Engineer: The target is a Fido domain-containing protein from Lactobacillales.

Target sequence: MNYLQVEDVVRINTKLISETSQGELIGIKDATALDMAINQPKQIVYGEELYPTIYDKAAILAINLAKKHPFQNANKRTALVSMIVFFTINGYTTNFERKETVQFILDITTSKQDFDTLKRSVTVFLKCSDKIGQHVR

Starting nanobody: QVQLQESGGGLVQPGGSLRLSCAASGSISSFFFMGWYRQAPGKQRELVAAILGSGLKAYADSVKGRFTISRDNAKNTVYLQMNSLKPEDTAVYYCTALFRSSTPEYWGQGTQVTVSS

All structures and binding outcomes here are computed rather than measured.

The first mutant has Gly53Tyr, Ala58Val and Phe99Tyr, numbered sequentially along the nanobody. What do the old residues touch, and how does it fare?

Analyst: Gly53 grazes target Asp107, Ala58 rests on target Phe125 and Cys128, and Phe99 has a backbone hydrogen bond to target Gln113. The result is a large predicted loss, with no reliable binding pose. Enlarging two small residues may crowd the interface.

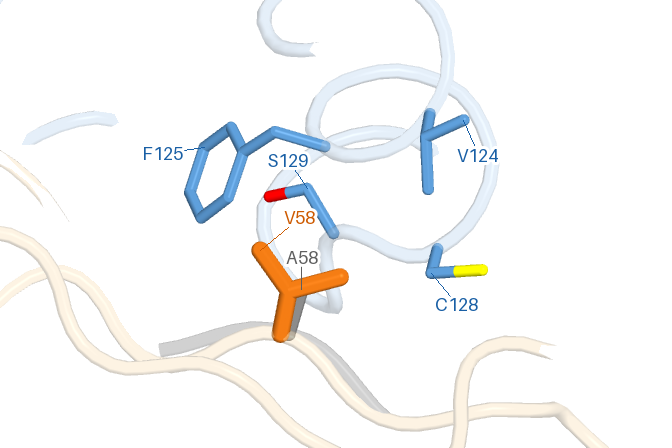
Ala58Val overlaid on the earlier pose, with the old side chain gray, the new one orange and target residues, including Phe125 and Cys128, blue. Here and below, any dashes link polar atoms that lie close in one sampled model; a bond that most other predictions lack is treated as absent in the text.

Engineer: What about Phe32Leu with Ser54Lys?

Analyst: Phe32 in CDR1 lies against target Asp107 and Leu118, and Ser54 in CDR2 against target Gln103. This mutant is a far poorer predicted binder and cannot be placed confidently. Leucine may underfill the ring's space, or lysine may be too long.

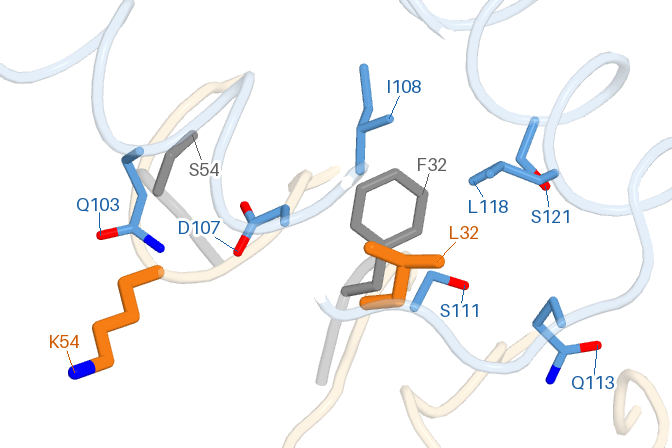
Phe32Leu and Ser54Lys near target Gln103, Asp107 and Leu118.

Engineer: And Thr103Pro?

Analyst: Thr103 in CDR3 makes a backbone hydrogen bond to target Gln113. The edit brings a large predicted gain, making this the incumbent, the design that further edits build on. Pro103 only brushes target Lys112 and Gln113, and binder Ser101 also loses its bond to Gln113. The contacts don't explain the gain; proline may stiffen the loop in a suitable shape.

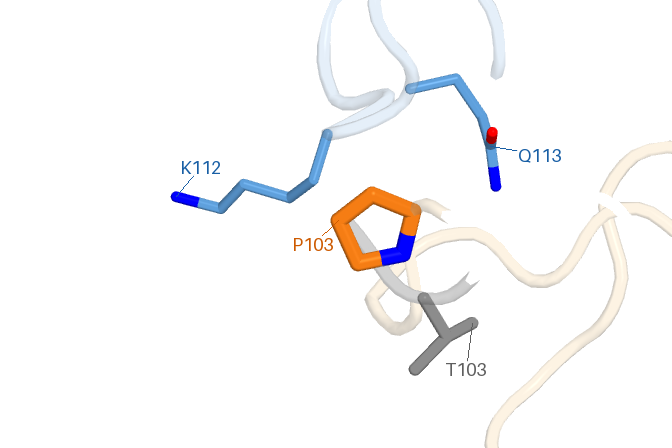
Thr103Pro beside target Lys112 and Gln113.

Engineer: How do Ser54Leu, Tyr59Phe and Leu98Gln do?

Analyst: Ser54 meets target Gln103 and Phe104, Tyr59 bonds backbone to backbone with target Cys128, and Leu98 sits against target Gln113 and Thr117. The mutant badly underperforms in silico, leaving its pose uncertain. Crowding at 54 or lost hydrophobic packing at 98 could be responsible.

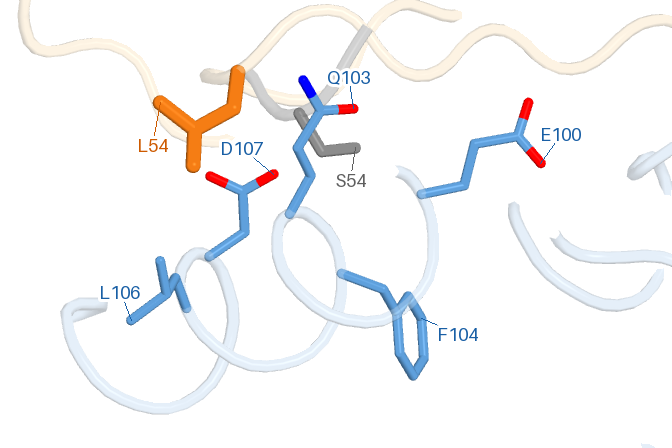
Ser54Leu near target Glu100, Gln103 and Phe104.

Engineer: What happens with Leu98Ile and Glu105Asp?

Analyst: Leu98 contacts target Gln113 and Thr117, while Glu105 forms a salt bridge with target Arg120. The pair is predicted to destabilize the complex greatly, and no dependable pose emerges. Both edits preserve chemistry, so geometry probably matters: isoleucine branches earlier, and aspartate has less reach.

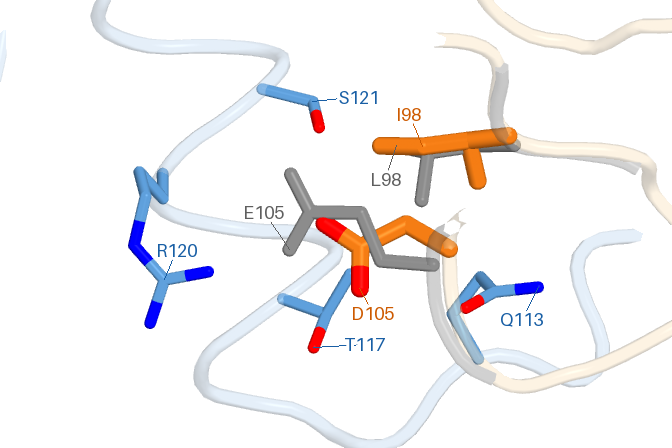
Leu98Ile and Glu105Asp with target Gln113, Thr117 and Arg120.

Engineer: And Leu56Met with Ser101Thr?

Analyst: Leu56 nestles among target Phe96, Glu100, Phe104, Phe125 and Lys131; Ser101 hardly reaches target Lys112. This is a better predicted binder, so both edits carry forward. Met56 keeps those neighbors except Lys131, and Thr101 now packs against Lys112. Flexible methionine may fit the aromatic patch better, or threonine's added methyl may help.

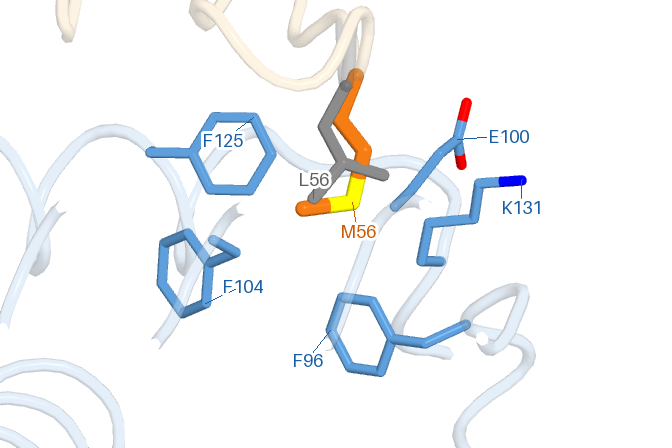
Leu56Met among target Phe96, Phe104 and Phe125.

Engineer: What of Phe33Gln, Gly53Asn and Arg100Pro?

Analyst: Phe33 covers target Ser121 and Val124, and Gly53 skims target Asp107. Arg100 packs against target Asp107 and Thr110, with a salt bridge to the former, a hydrogen bond to the latter and a backbone bond to target Lys112. The predicted loss is large, and the pose unresolved. Proline removes both a charge and a backbone hydrogen-bond donor, though the other edits may also contribute.

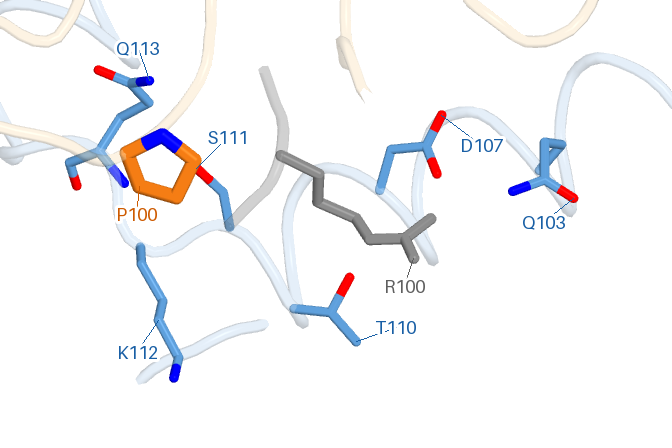
Arg100Pro overlaid on the earlier pose, near target Asp107, Thr110 and Lys112.

Engineer: How does Ile28Leu fare?

Analyst: Ile28 in CDR1 has no lasting target contact. Predicted binding is essentially unchanged, so the incumbent stays. Leu28 makes no steady contact either, which probably explains the result, although binder Glu105 picks up packing against target Thr117.

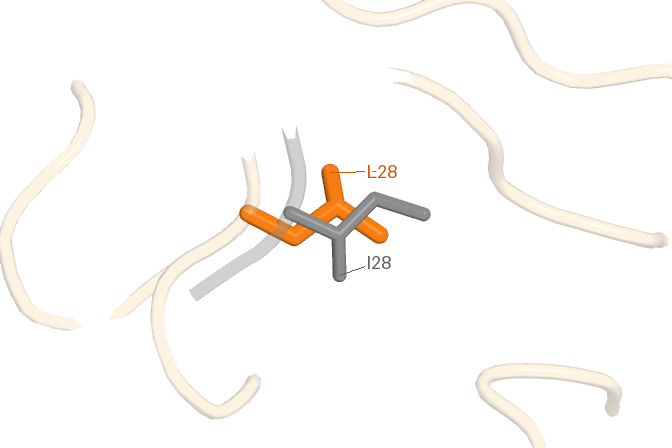
Ile28Leu, with no target residue close enough to draw.

Engineer: And Leu52Asn, Gly53Lys and Leu98Lys?

Analyst: Leu52 leans on target Phe104 and Phe125, Gly53 grazes target Asp107, and Leu98 meets target Gln113 and Thr117. In silico the mutant severely underperforms, with no convincing placement. Trading two packing leucines for polar side chains plausibly costs hydrophobic contact, and lysine may not fit at 53.

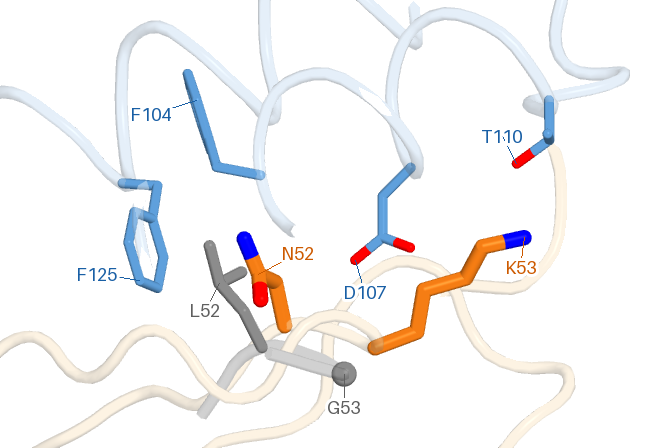
Leu52Asn and Gly53Lys near target Phe104, Asp107 and Phe125.

Engineer: What does Phe33Leu do alone?

Analyst: Phe33 lies over target Ser121 and Val124. Replacing it gives a large predicted loss and no trustworthy pose. Since leucine is also hydrophobic, this single edit suggests that the ring's size or flat shape matters.

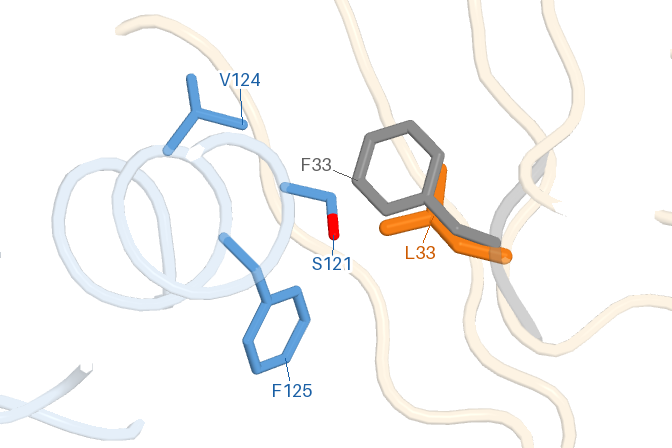
Phe33Leu overlaid on the earlier pose, near target Ser121, Val124 and Phe125.

Engineer: How about Ala58Ile, Tyr59Phe and Ser102Gly?

Analyst: Ala58 touches target Phe125 and Cys128, Tyr59 bonds to that cysteine's backbone, and Ser102 brushes target Gln113. This is a much poorer predicted binder, without a settled pose. Like valine earlier, isoleucine may be too bulky at 58, but neither edit appears alone.

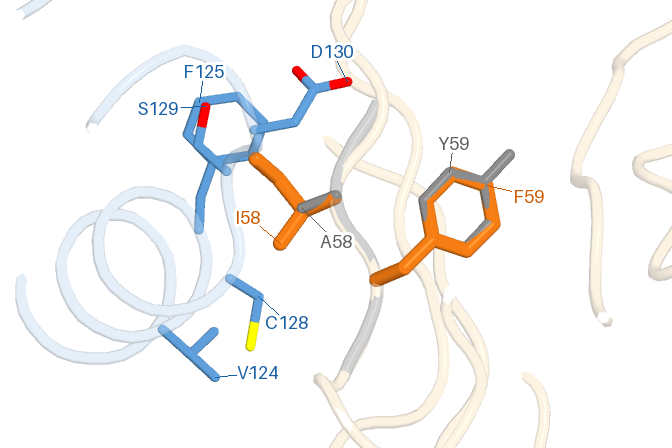
Ala58Ile and Tyr59Phe overlaid on the earlier pose, by target Phe125 and Cys128.

Engineer: And Phe32Glu, Thr101Val and Pro103Leu?

Analyst: In the incumbent, Phe32 contacts target Asp107, Ile108, Leu118 and Val122. Thr101 and Pro103 rest on target Lys112, and Pro103 also on target Gln113. The edits are predicted to destabilize the complex sharply, leaving the new contacts unknown. Glutamate may be repelled by Asp107, and losing proline may loosen the loop.

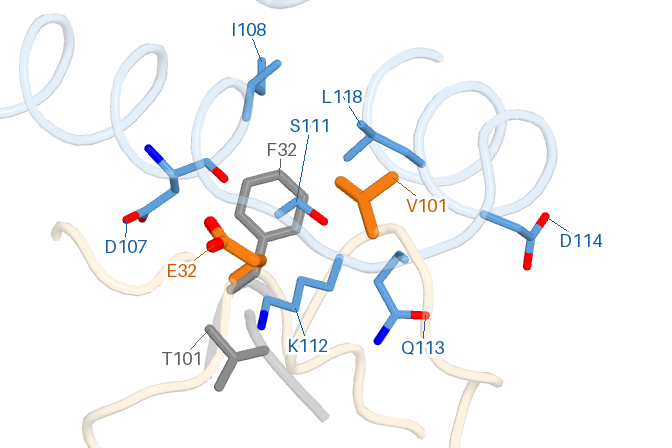
Phe32Glu and Thr101Val overlaid on the earlier pose, near target Asp107, Lys112 and Leu118.

Engineer: What comes of Phe32Tyr with Leu98Tyr?

Analyst: Phe32 occupies that same largely hydrophobic site, and Leu98 adjoins target Gln113 and Thr117. A large predicted loss follows, with no clear pose. The added hydroxyl at 32 may lack a partner, or a ring may overfill position 98.

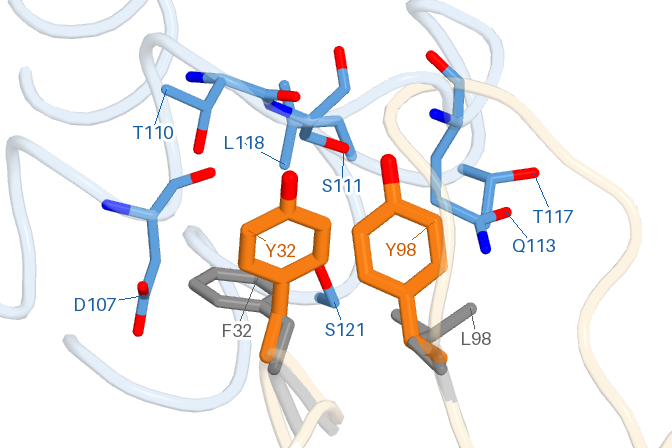
Phe32Tyr and Leu98Tyr overlaid on the earlier pose, near target Gln113, Thr117 and Leu118.

Engineer: And Phe32Trp, Phe99Ser and Pro104Ala?

Analyst: Phe32 still touches target Asp107, Ile108, Leu118 and Val122. Phe99 has a backbone bond to target Gln113, which Pro104 only grazes. The mutant outperforms the incumbent in silico and replaces it.

Trp32 packs against Asp107 and Leu118 and hydrogen-bonds to Gln113. Ser99 keeps its backbone bond to that glutamine, and binder Ala104 and Ser102 add theirs. Meanwhile, binder Phe33 loses target Val124, and binder Arg100 loses its packing against target Asp107 and its bond to target Thr110. Tryptophan's ring and alanine's backbone each bring an NH group, so richer bonding around Gln113 may explain the gain, though no edit is isolated.

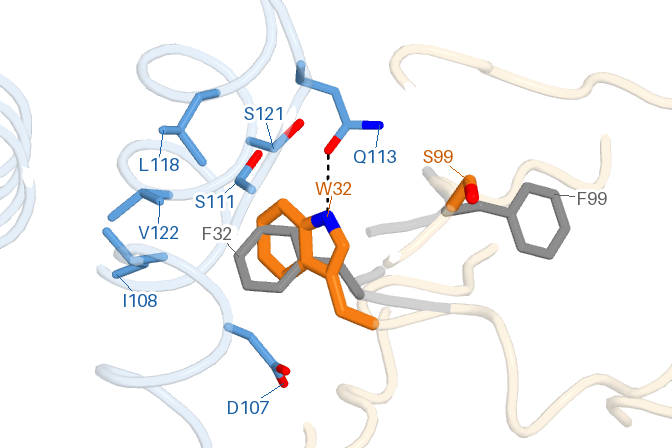
Phe32Trp and Phe99Ser with target Asp107, Gln113 and Leu118.

Engineer: What about Phe33Thr with Leu52Phe?

Analyst: Phe33 now rests on target Ser121, and Leu52 on target Phe104 and Phe125. The mutant is a far poorer predicted binder, and its placement is doubtful. That fits a need for the ring at 33, although phenylalanine could also crowd position 52.

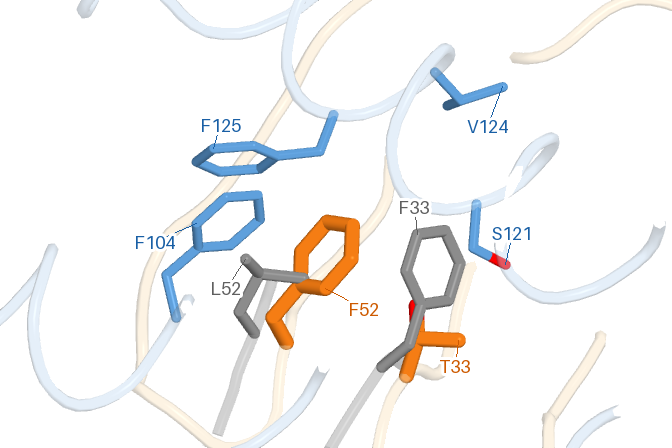
Leu52Phe and Phe33Thr near target Phe104, Ser121 and Phe125.

Engineer: How does Ile28Leu do on this incumbent?

Analyst: Ile28 still has no persistent target contact. The mutant performs about the same in silico and is not kept. Leu28 likewise stays clear, suggesting this position lies outside the interface.

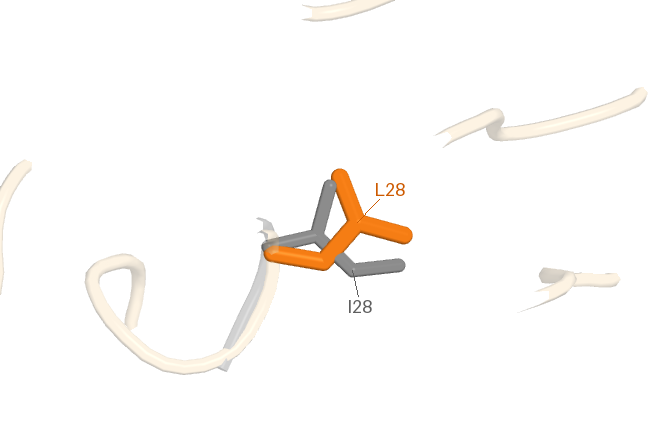
Ile28Leu, with no target residue within drawing range.

Engineer: And Phe33Ser, Gly55His and Pro103Val?

Analyst: Phe33 contacts target Ser121, Gly55 skims target Glu100, and Pro103 lies against target Lys112. The predicted loss is large, with no credible pose. Removing the aromatic ring or proline's constraint could account for it, as could added bulk at 55.

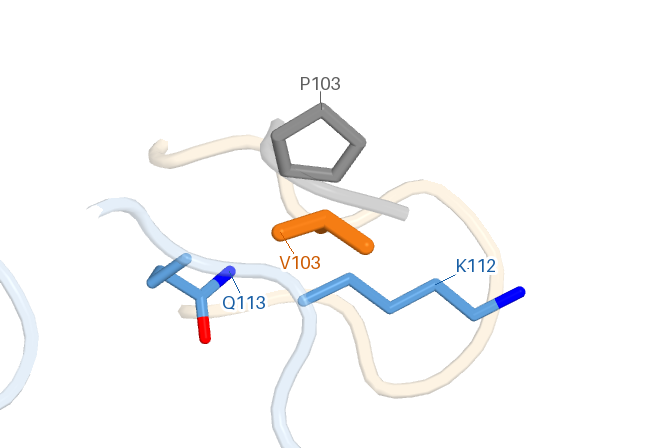
Pro103Val overlaid on the earlier pose, beside target Lys112 and Gln113.

Engineer: Which design is best overall?

Analyst: The one carrying Phe32Trp, Leu56Met, Phe99Ser, Ser101Thr, Thr103Pro and Pro104Ala. It is a far better predicted binder than the start, with a confidently modelled interface.

Final sequence: QVQLQESGGGLVQPGGSLRLSCAASGSISSFWFMGWYRQAPGKQRELVAAILGSGMKAYADSVKGRFTISRDNAKNTVYLQMNSLKPEDTAVYYCTALSRTSPAEYWGQGTQVTVSS

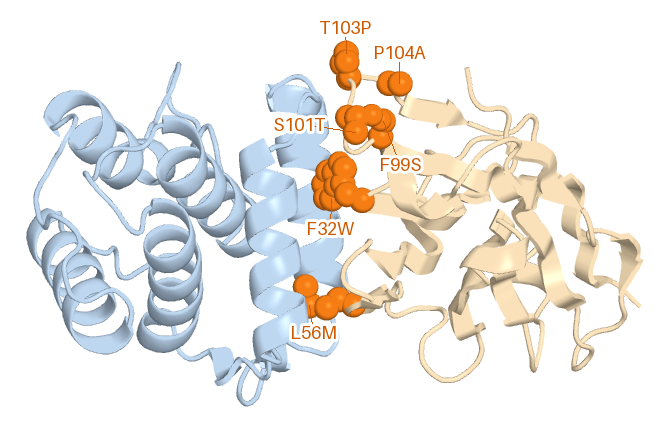
The final complex, with the target pale blue, the binder pale orange and side chains that differ from the start as orange spheres.

Engineer: What does this target want from a binder?

Analyst: The predictions favor hydrophobic side chains, binder Leu52, Met56 and a small Ala58, on the patch around target Phe104 and Phe125, with binder Leu47 and Tyr59 engaging target Cys128 nearby. They favor hydrogen bonds to target Gln113 from Trp32 and the CDR3 backbone, plus salt bridges from binder Arg100 to target Asp107 and binder Glu105 to target Arg120.

Single edits give the clearest support to proline at binder position 103 and phenylalanine at 33. Less certainly, since the edits come in groups, the predictions argue against enlarging binder Gly53, Ser54 or Ala58, replacing Leu52 or Leu98, shortening Glu105, or putting leucine, glutamate or tyrosine at 32.